# Edits to a minibinder against a Halobacillus DUF3055 protein

The target was a DUF3055 domain-containing protein from Halobacillus, possibly just one domain of it. Its site combined helical residues (Y37, F38, H65, H68, M69), strand residues (M43, R51, L54) and loop residues such as Q39, K62 and Q71. All structures and binding effects described here were computed, and none was measured.

Target sequence: MTLRPLLEDVTQNTSTRFVSFTAGSHRFELALMKADYFQNQTMVINLPKNRQALLDHENINKIGHLEHMFQLSAMEAEELRNYLPDLL

Starting binder, 81 residues: SKALEKLLEANRALAKQFRAGEISAQEFERKMAEKVLSAGGVDPRLVFKLGIFINNAGELPDDANYIIDQIEELLKKAIAQ

Here is the predicted structure of the unmutated complex.
């Protein structure tokens, strides 16, 4: 068996925040990673739901964006949206 | 960039096929991923961002229309720069 070469191999320093909060019956455990590889966006991982997206201050306010990308109800998405501006 | 314009055309063509029911979300993912990976001269950071959306479209058929639109927006922004 022959190892294949990597299509891309980049190492970067990252800054990662871990945040946990509850709103009503909804729990969020987030990892928020910044790296030059992501440019002006933040990789946001909703750890319990195993969903992630690259977010910025613009796209968190697009109608339906958080709901679609994280598979969230409108209520869950609004709560996440309330926390994200201070975390991005 | 000619590579980015070709990717935009490919996304639009595959989107049309998906919306017409001619291909599944998983077939969209496979075909669009192949187009991105075979394209030369695309910034690897953009390839990564496109890959996230393309994978999500295949995993989330009910959200694929929204996600395909995000791929279009990303490509249009990249072409404008």
């Amino acid at each position: 068996m022959t190892l294949r070469p990597l299509l891309e191999d980049v190492t970067q320093n990252t800054s990662t925040r871990f945040v946990s909060f509850t709103a009503g019956s909804h729990r969020f455990e987030l990892a928020l990673m910044k790296a030059d590889y992501f440019q002006n966006q933040t990789m946001v991982i909703n750890l319990p739901k195993n969903r992630q997206a690259l977010l910025d201050h613009e796209n968190i306010n697009k109608i339906g964006h958080l709901e679609h990308m994280f598979q969230l109800s409108a209520m869950e998405a609004e709560e996440l949206r309330n926390y994200l501006p201070d975390l991005l | 960039s000619k590579a980015l314009e070709k990717l935009l055309e490919a996304n639009r063509a595959l989107a049309k096929q998906f919306r017409a029911g001619e291909i599944s979300a998983q077939e969209f993912e496979r075909k669009m991923a192949e187009k991105v990976l075979s394209a030369g001269g695309v910034d690897p950071r953009l390839v990564f961002k496109l890959g996230i959306f393309i994978n999500n479209a295949g995993e989330l058929p009910d959200d694929a229309n929204y996600i395909i639109d995000q791929i279009e927006e990303l490509l249009k922004k990249a072409i404008a720069q």

The binder's helix 3 lay against the target's Y37, F38, M43 and L54 and reached R51 at its far end. A loop then led into helix 4, which faced the target from K62 to Q71. Each step edited the reference, meaning the best design up to that point. Edits always refer to binder residues.

## The faces of helices 3 and 4

The first step, Y66R/E73V, was predicted to bind far worse than the starting design. Binder Y66 had rested against the target's H65 and H68 and hydrogen-bonded to H65, while binder E73 had formed a salt bridge with the target's K62. The variant gave up both the ring and the acid and could not be placed reliably, so neither edit could be singled out.

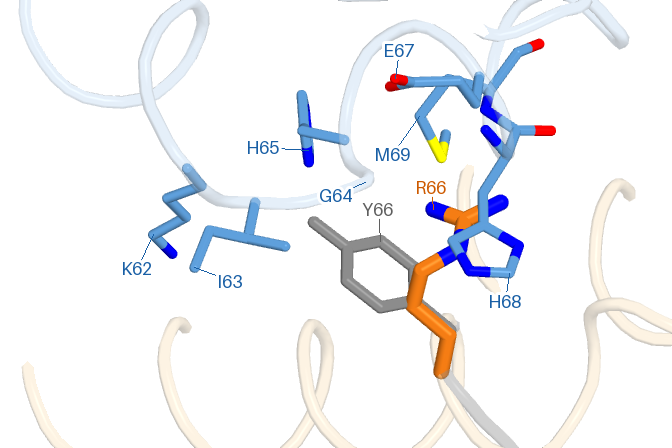
Y66R, laid onto the earlier pose near the target's H65 and H68, with the old side chain gray, the new one orange and target residues blue. These views use one predicted model apiece and draw its polar contacts as dashes; some don't hold up in repeat predictions, and the text doesn't count them.

Had F48Y/D63N been adopted, the target would have been held much more weakly, by prediction. Binder F48 had nestled among the target's Y37, F38 and M43, and binder D63 had hydrogen-bonded to its H68 and Q71. No trustworthy binding mode emerged. A hydroxyl pushed into a greasy patch could have been responsible, as could the altered hydrogen bonding of an amide.

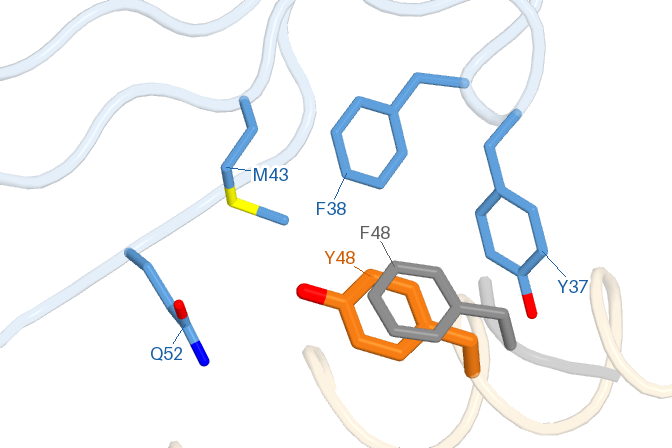
F48Y beside the target's Y37, F38 and M43.

Predicted binding under L60V/Y66P was severely impaired. L60, in the binder's loop, had leaned on the target's R51 and Q71, and again the variant's placement was uncertain. Valine has less reach than leucine, while proline removes the ring at 66 and tends to disrupt a helix, so either edit might have done the damage.

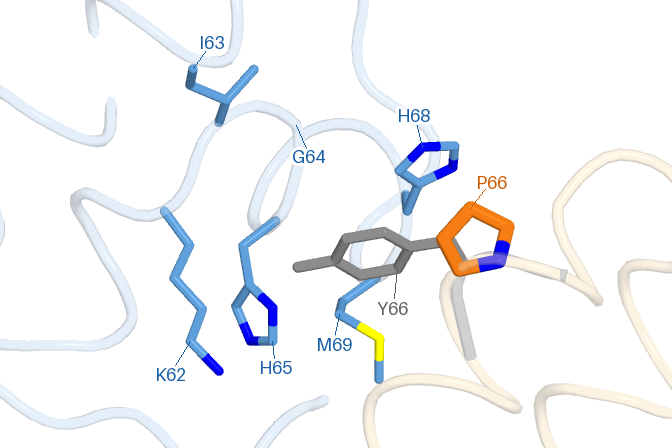
Y66P, laid onto the earlier pose near the target's H65 and H68.

The G51S/D63S variant was a keeper, predicted to bind better, and became the reference. Binder S63 retained the aspartate's hydrogen bonds to the target's H68 and Q71, so those bonds did not require a charge. Binder Y66 also reached the target's G64, although the salt bridge from E73 dropped out. Position 51 made no consistent contact before or after, but replacing glycine may have steadied helix 3. The credit could not be divided between the edits.

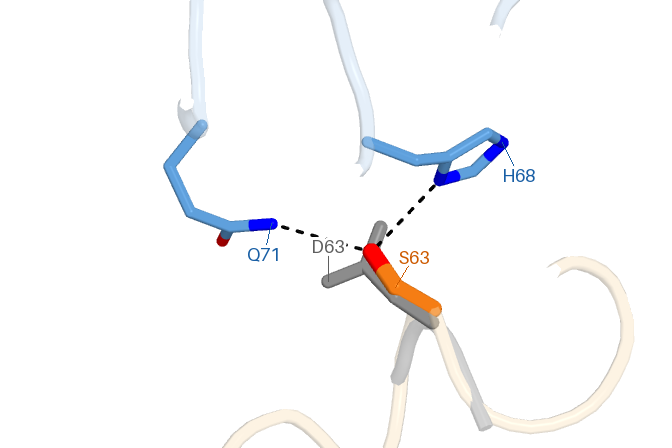
D63S with the target's H68 and Q71.

With E72D, the target was expected to be held much more weakly. Neither acid at this helix 4 position engaged the target. Elsewhere, binder R45 traded the target's Q39 for a salt bridge with E8, binder I52 reached M43, and binder N56 bonded to the backbone of Q52. These shifts did not explain the loss, though aspartate's poorer fit to helices may have contributed.

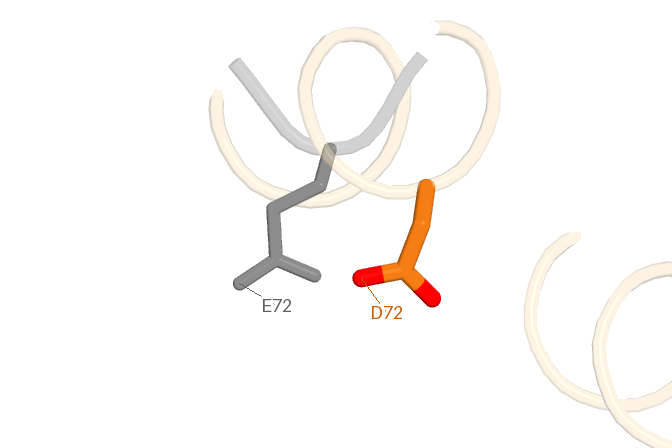
E72D, with no target residue close enough to be drawn.

## Helix 3 and the connecting loop

Modelled binding under L60N fell sharply. The leucine had sat against the target's Q71, which the asparagine only grazed, and binder R45 lost touch with the target's Q39. A small polar amide was probably a poor substitute for leucine's hydrocarbon surface.

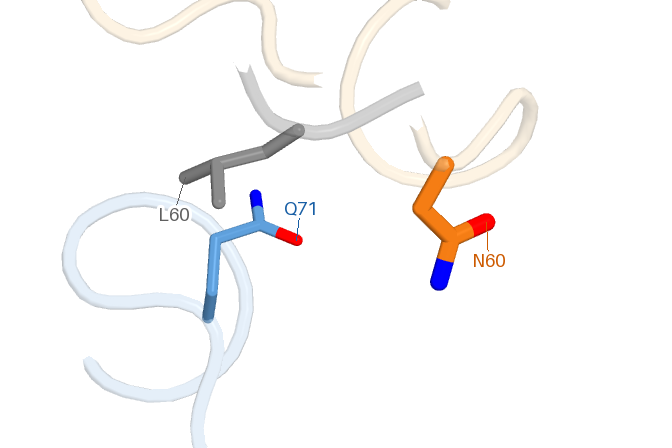
L60N near the target's Q71, with the old binder laid onto the new pose.

The F48W/I52V variant was one to drop, with weaker predicted binding. Tryptophan kept the phenylalanine's contacts with the target's Y37, F38 and M43 and extended to L54, while the shortened residue 52 let go of L54. The larger ring may have crowded the patch, or the valine may have left a gap.

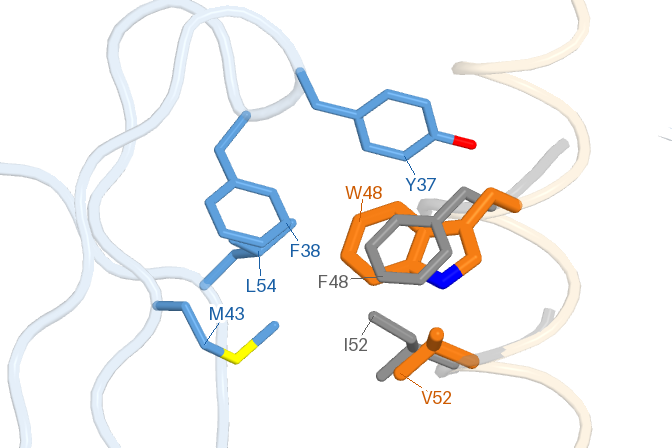
F48W/I52V against the target's Y37, F38, M43 and L54.

Adopting E59L would have greatly loosened the predicted hold on the target. Binder E59, at the end of helix 3, had formed a salt bridge with the target's R51, and leucine found no lasting partner. With no other edit involved, this suggested that the charge pair mattered a great deal.

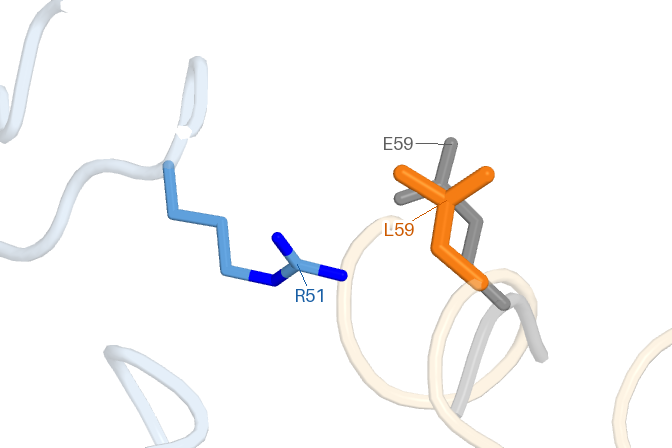
E59L beside the target's R51.

## Around the target's H65, H68 and Q71

Predicted binding under I67M improved, and the variant became the reference. The isoleucine on helix 4 had only brushed the target's M69, whereas methionine settled against both H68 and M69. Its longer, unbranched and flexible side chain apparently reached a surface that isoleucine could not cover.

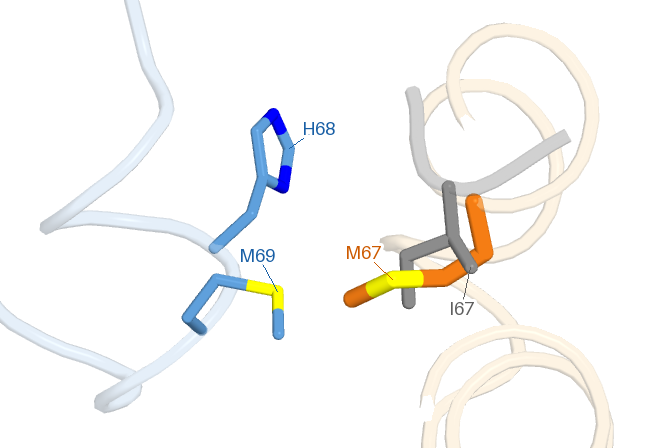
I67M with the target's H68 and M69.

The Y66R variant, now without a companion edit, was predicted to bind far worse. The tyrosine had covered the target's G64, H65 and H68 and hydrogen-bonded to H65; with arginine, the complex could not be modelled with confidence. A flexible cation seemed a poor replacement for a ring beside these histidines, and this edit might have sufficed to sink the first step.

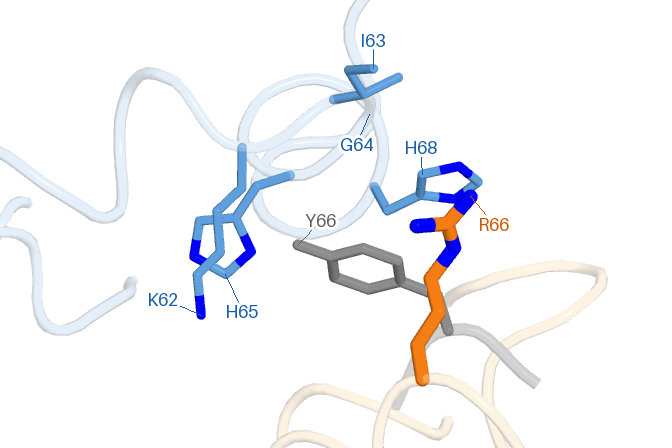
Y66R near the target's G64, H65 and H68.

With L60Q in place, the predicted grip was weaker. Glutamine still lay against the target's Q71 but lost the leucine's contact with R51. The penalty was milder than asparagine's had been against the earlier reference, perhaps because the longer side chain retained more nonpolar surface.

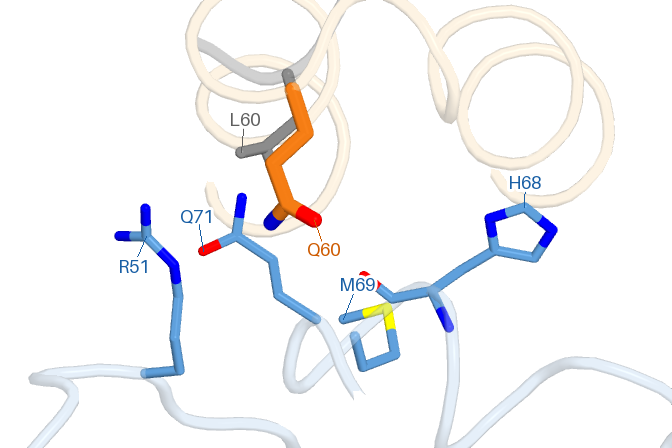
L60Q among the target's R51, H68, M69 and Q71.

Computed binding under Y66H was essentially preserved, and the reference kept its tyrosine. Histidine maintained the hydrogen bond to the target's H65 and the packing against H65 and H68, though not against G64. Binder Q70 moved from the target's K62 to H65, and binder L60 slipped off R51. A smaller ring able to hydrogen-bond appeared to be enough.

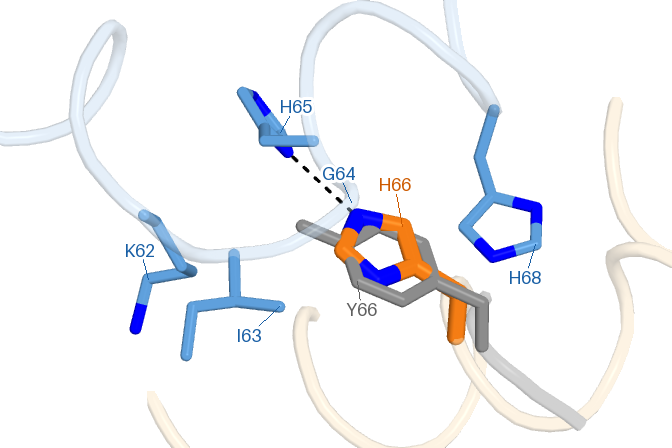
Y66H beside the target's H65 and H68.

The K35F/Y66F variant was predicted to bind worse. Phenylalanine at 66 covered the target's G64, H65 and H68 as tyrosine had, but could not hydrogen-bond to H65. That missing bond was a plausible cause. However, K35F in helix 2, though it engaged the target neither before nor after, could have affected the binder itself.

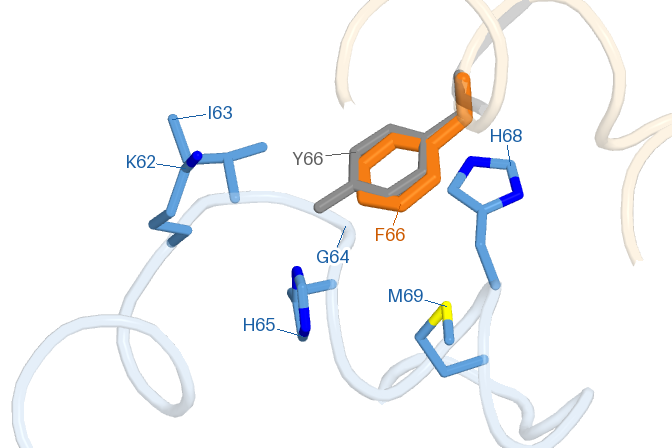
Y66F against the target's G64, H65 and H68.

## Around the target's Q39

Had R45S been adopted, the target would have been held more weakly in the model. The arginine on helix 3 had lain against the target's Q39, while serine merely skimmed Y37 and Q39. The long side chain was probably useful for its reach, since it made no salt bridge in the reference.

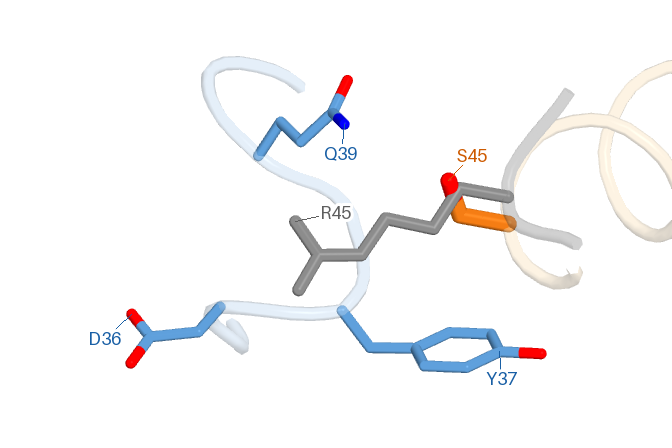
R45S near the target's D36, Y37 and Q39.

Predicted binding under K49R/D62F was about unchanged, and neither edit was carried forward. Arginine kept the lysine's hydrogen bond to the target's Q39 and its contact with L54, adding bonds to Q41 and the F38 backbone. Binder residue 62 lost its faint contact with the target's H68. The new bonds may have been worth little, or D62F may have offset them.

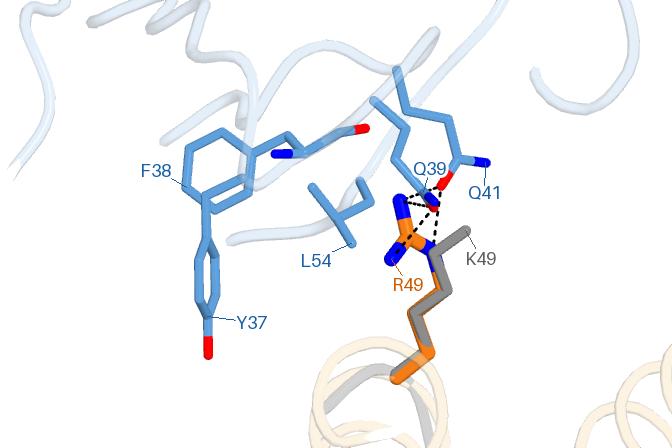
K49R with the target's F38, Q39, Q41 and L54.

## The start of helix 4 and its neighbours

The Y66A variant was one to discard, predicted to bind far worse. A methyl group could neither cover the target's G64, H65 and H68 nor hydrogen-bond to H65, and no dependable placement was found. Because alanine suits helices, the loss pointed to the missing ring and hydroxyl.

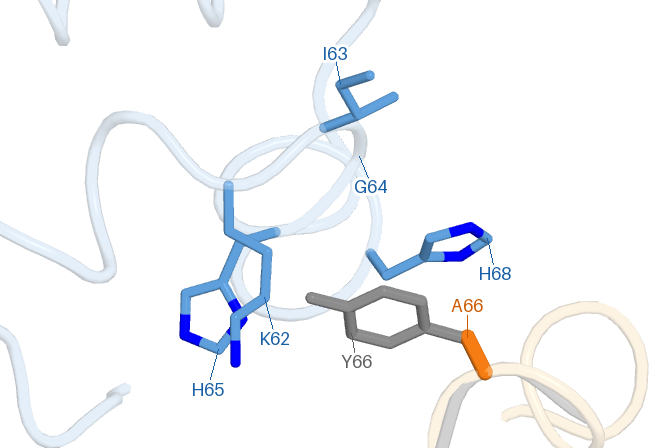
Y66A, laid onto the earlier pose near the target's H65 and H68.

With E59F/S63I, the target was expected to be held far more weakly. The edits removed the acid that paired with the target's R51 and the hydroxyl that bonded to its H68 and Q71. Both polar anchors had become hydrophobic, and the model no longer settled on a credible complex.

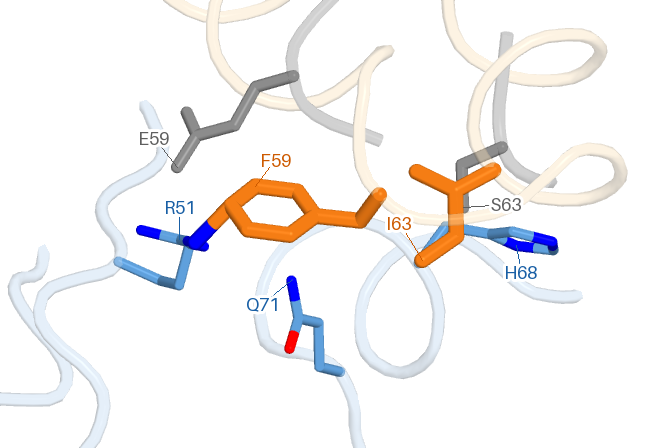
E59F/S63I near the target's R51, H68 and Q71.

Predicted binding under S63I alone was also severely impaired. Isoleucine touched the target's Q71 but lost the serine's hydrogen bonds and its contact with H68. Binder L60 came away from the target's R51 and Q71 as well, suggesting that the branched side chain both failed its polar partners and displaced the neighbouring loop.

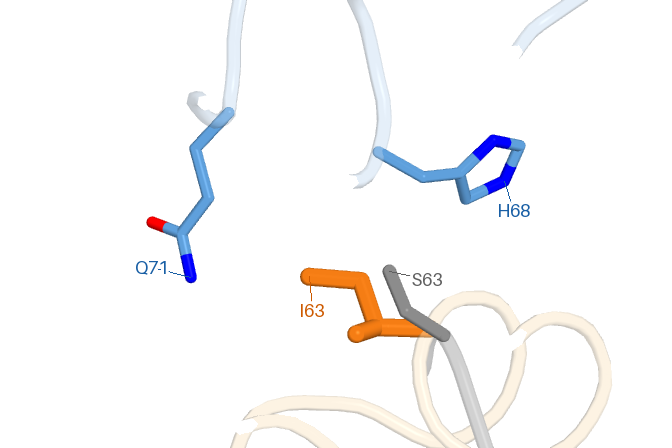
S63I beside the target's H68 and Q71.

## What the target wants

The best design carried G51S/D63S/I67M. It was predicted to bind better than the start, through a confidently modelled interface.

Final sequence: SKALEKLLEANRALAKQFRAGEISAQEFERKMAEKVLSAGGVDPRLVFKLSIFINNAGELPDSANYMIDQIEELLKKAIAQ

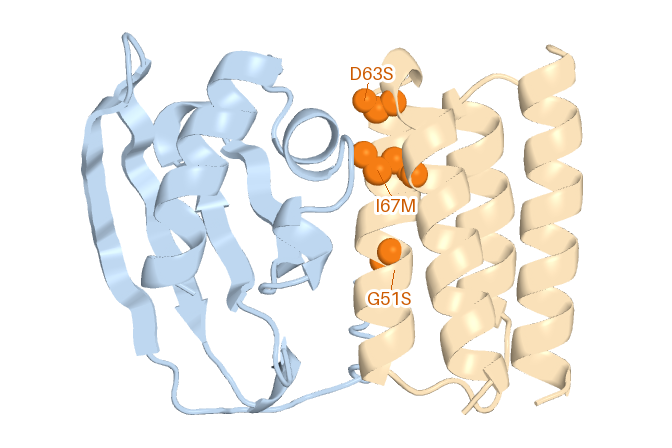
The final complex, with the target pale blue, the binder pale orange and the side chains that differ from the start as orange spheres.

Along helix 4, the predictions favor a small hydrogen-bonding residue at binder position 63 for the target's H68 and Q71, and methionine at 67 for H68 and M69. Position 66 is best served by a ring that can hydrogen-bond to the target's H65, either tyrosine or histidine. In the loop, leucine at 60 outperformed both amides.

Along helix 3, they favor glutamate at 59 opposite the target's R51 and a long side chain at 45 beside Q39. Binder F48 and I52 are worth retaining for the hydrophobic patch of Y37, F38, M43 and L54, although neither was edited alone. Lysine at 49, and probably arginine, suits the target's Q39.

The predictions argue against hydrophobic replacements at 59 or 63, arginine or alanine at 66, and shortening the side chain at 45. They also caution against assuming that a conservative edit away from the interface is harmless, since E72D carried a large computed penalty without contacting the target.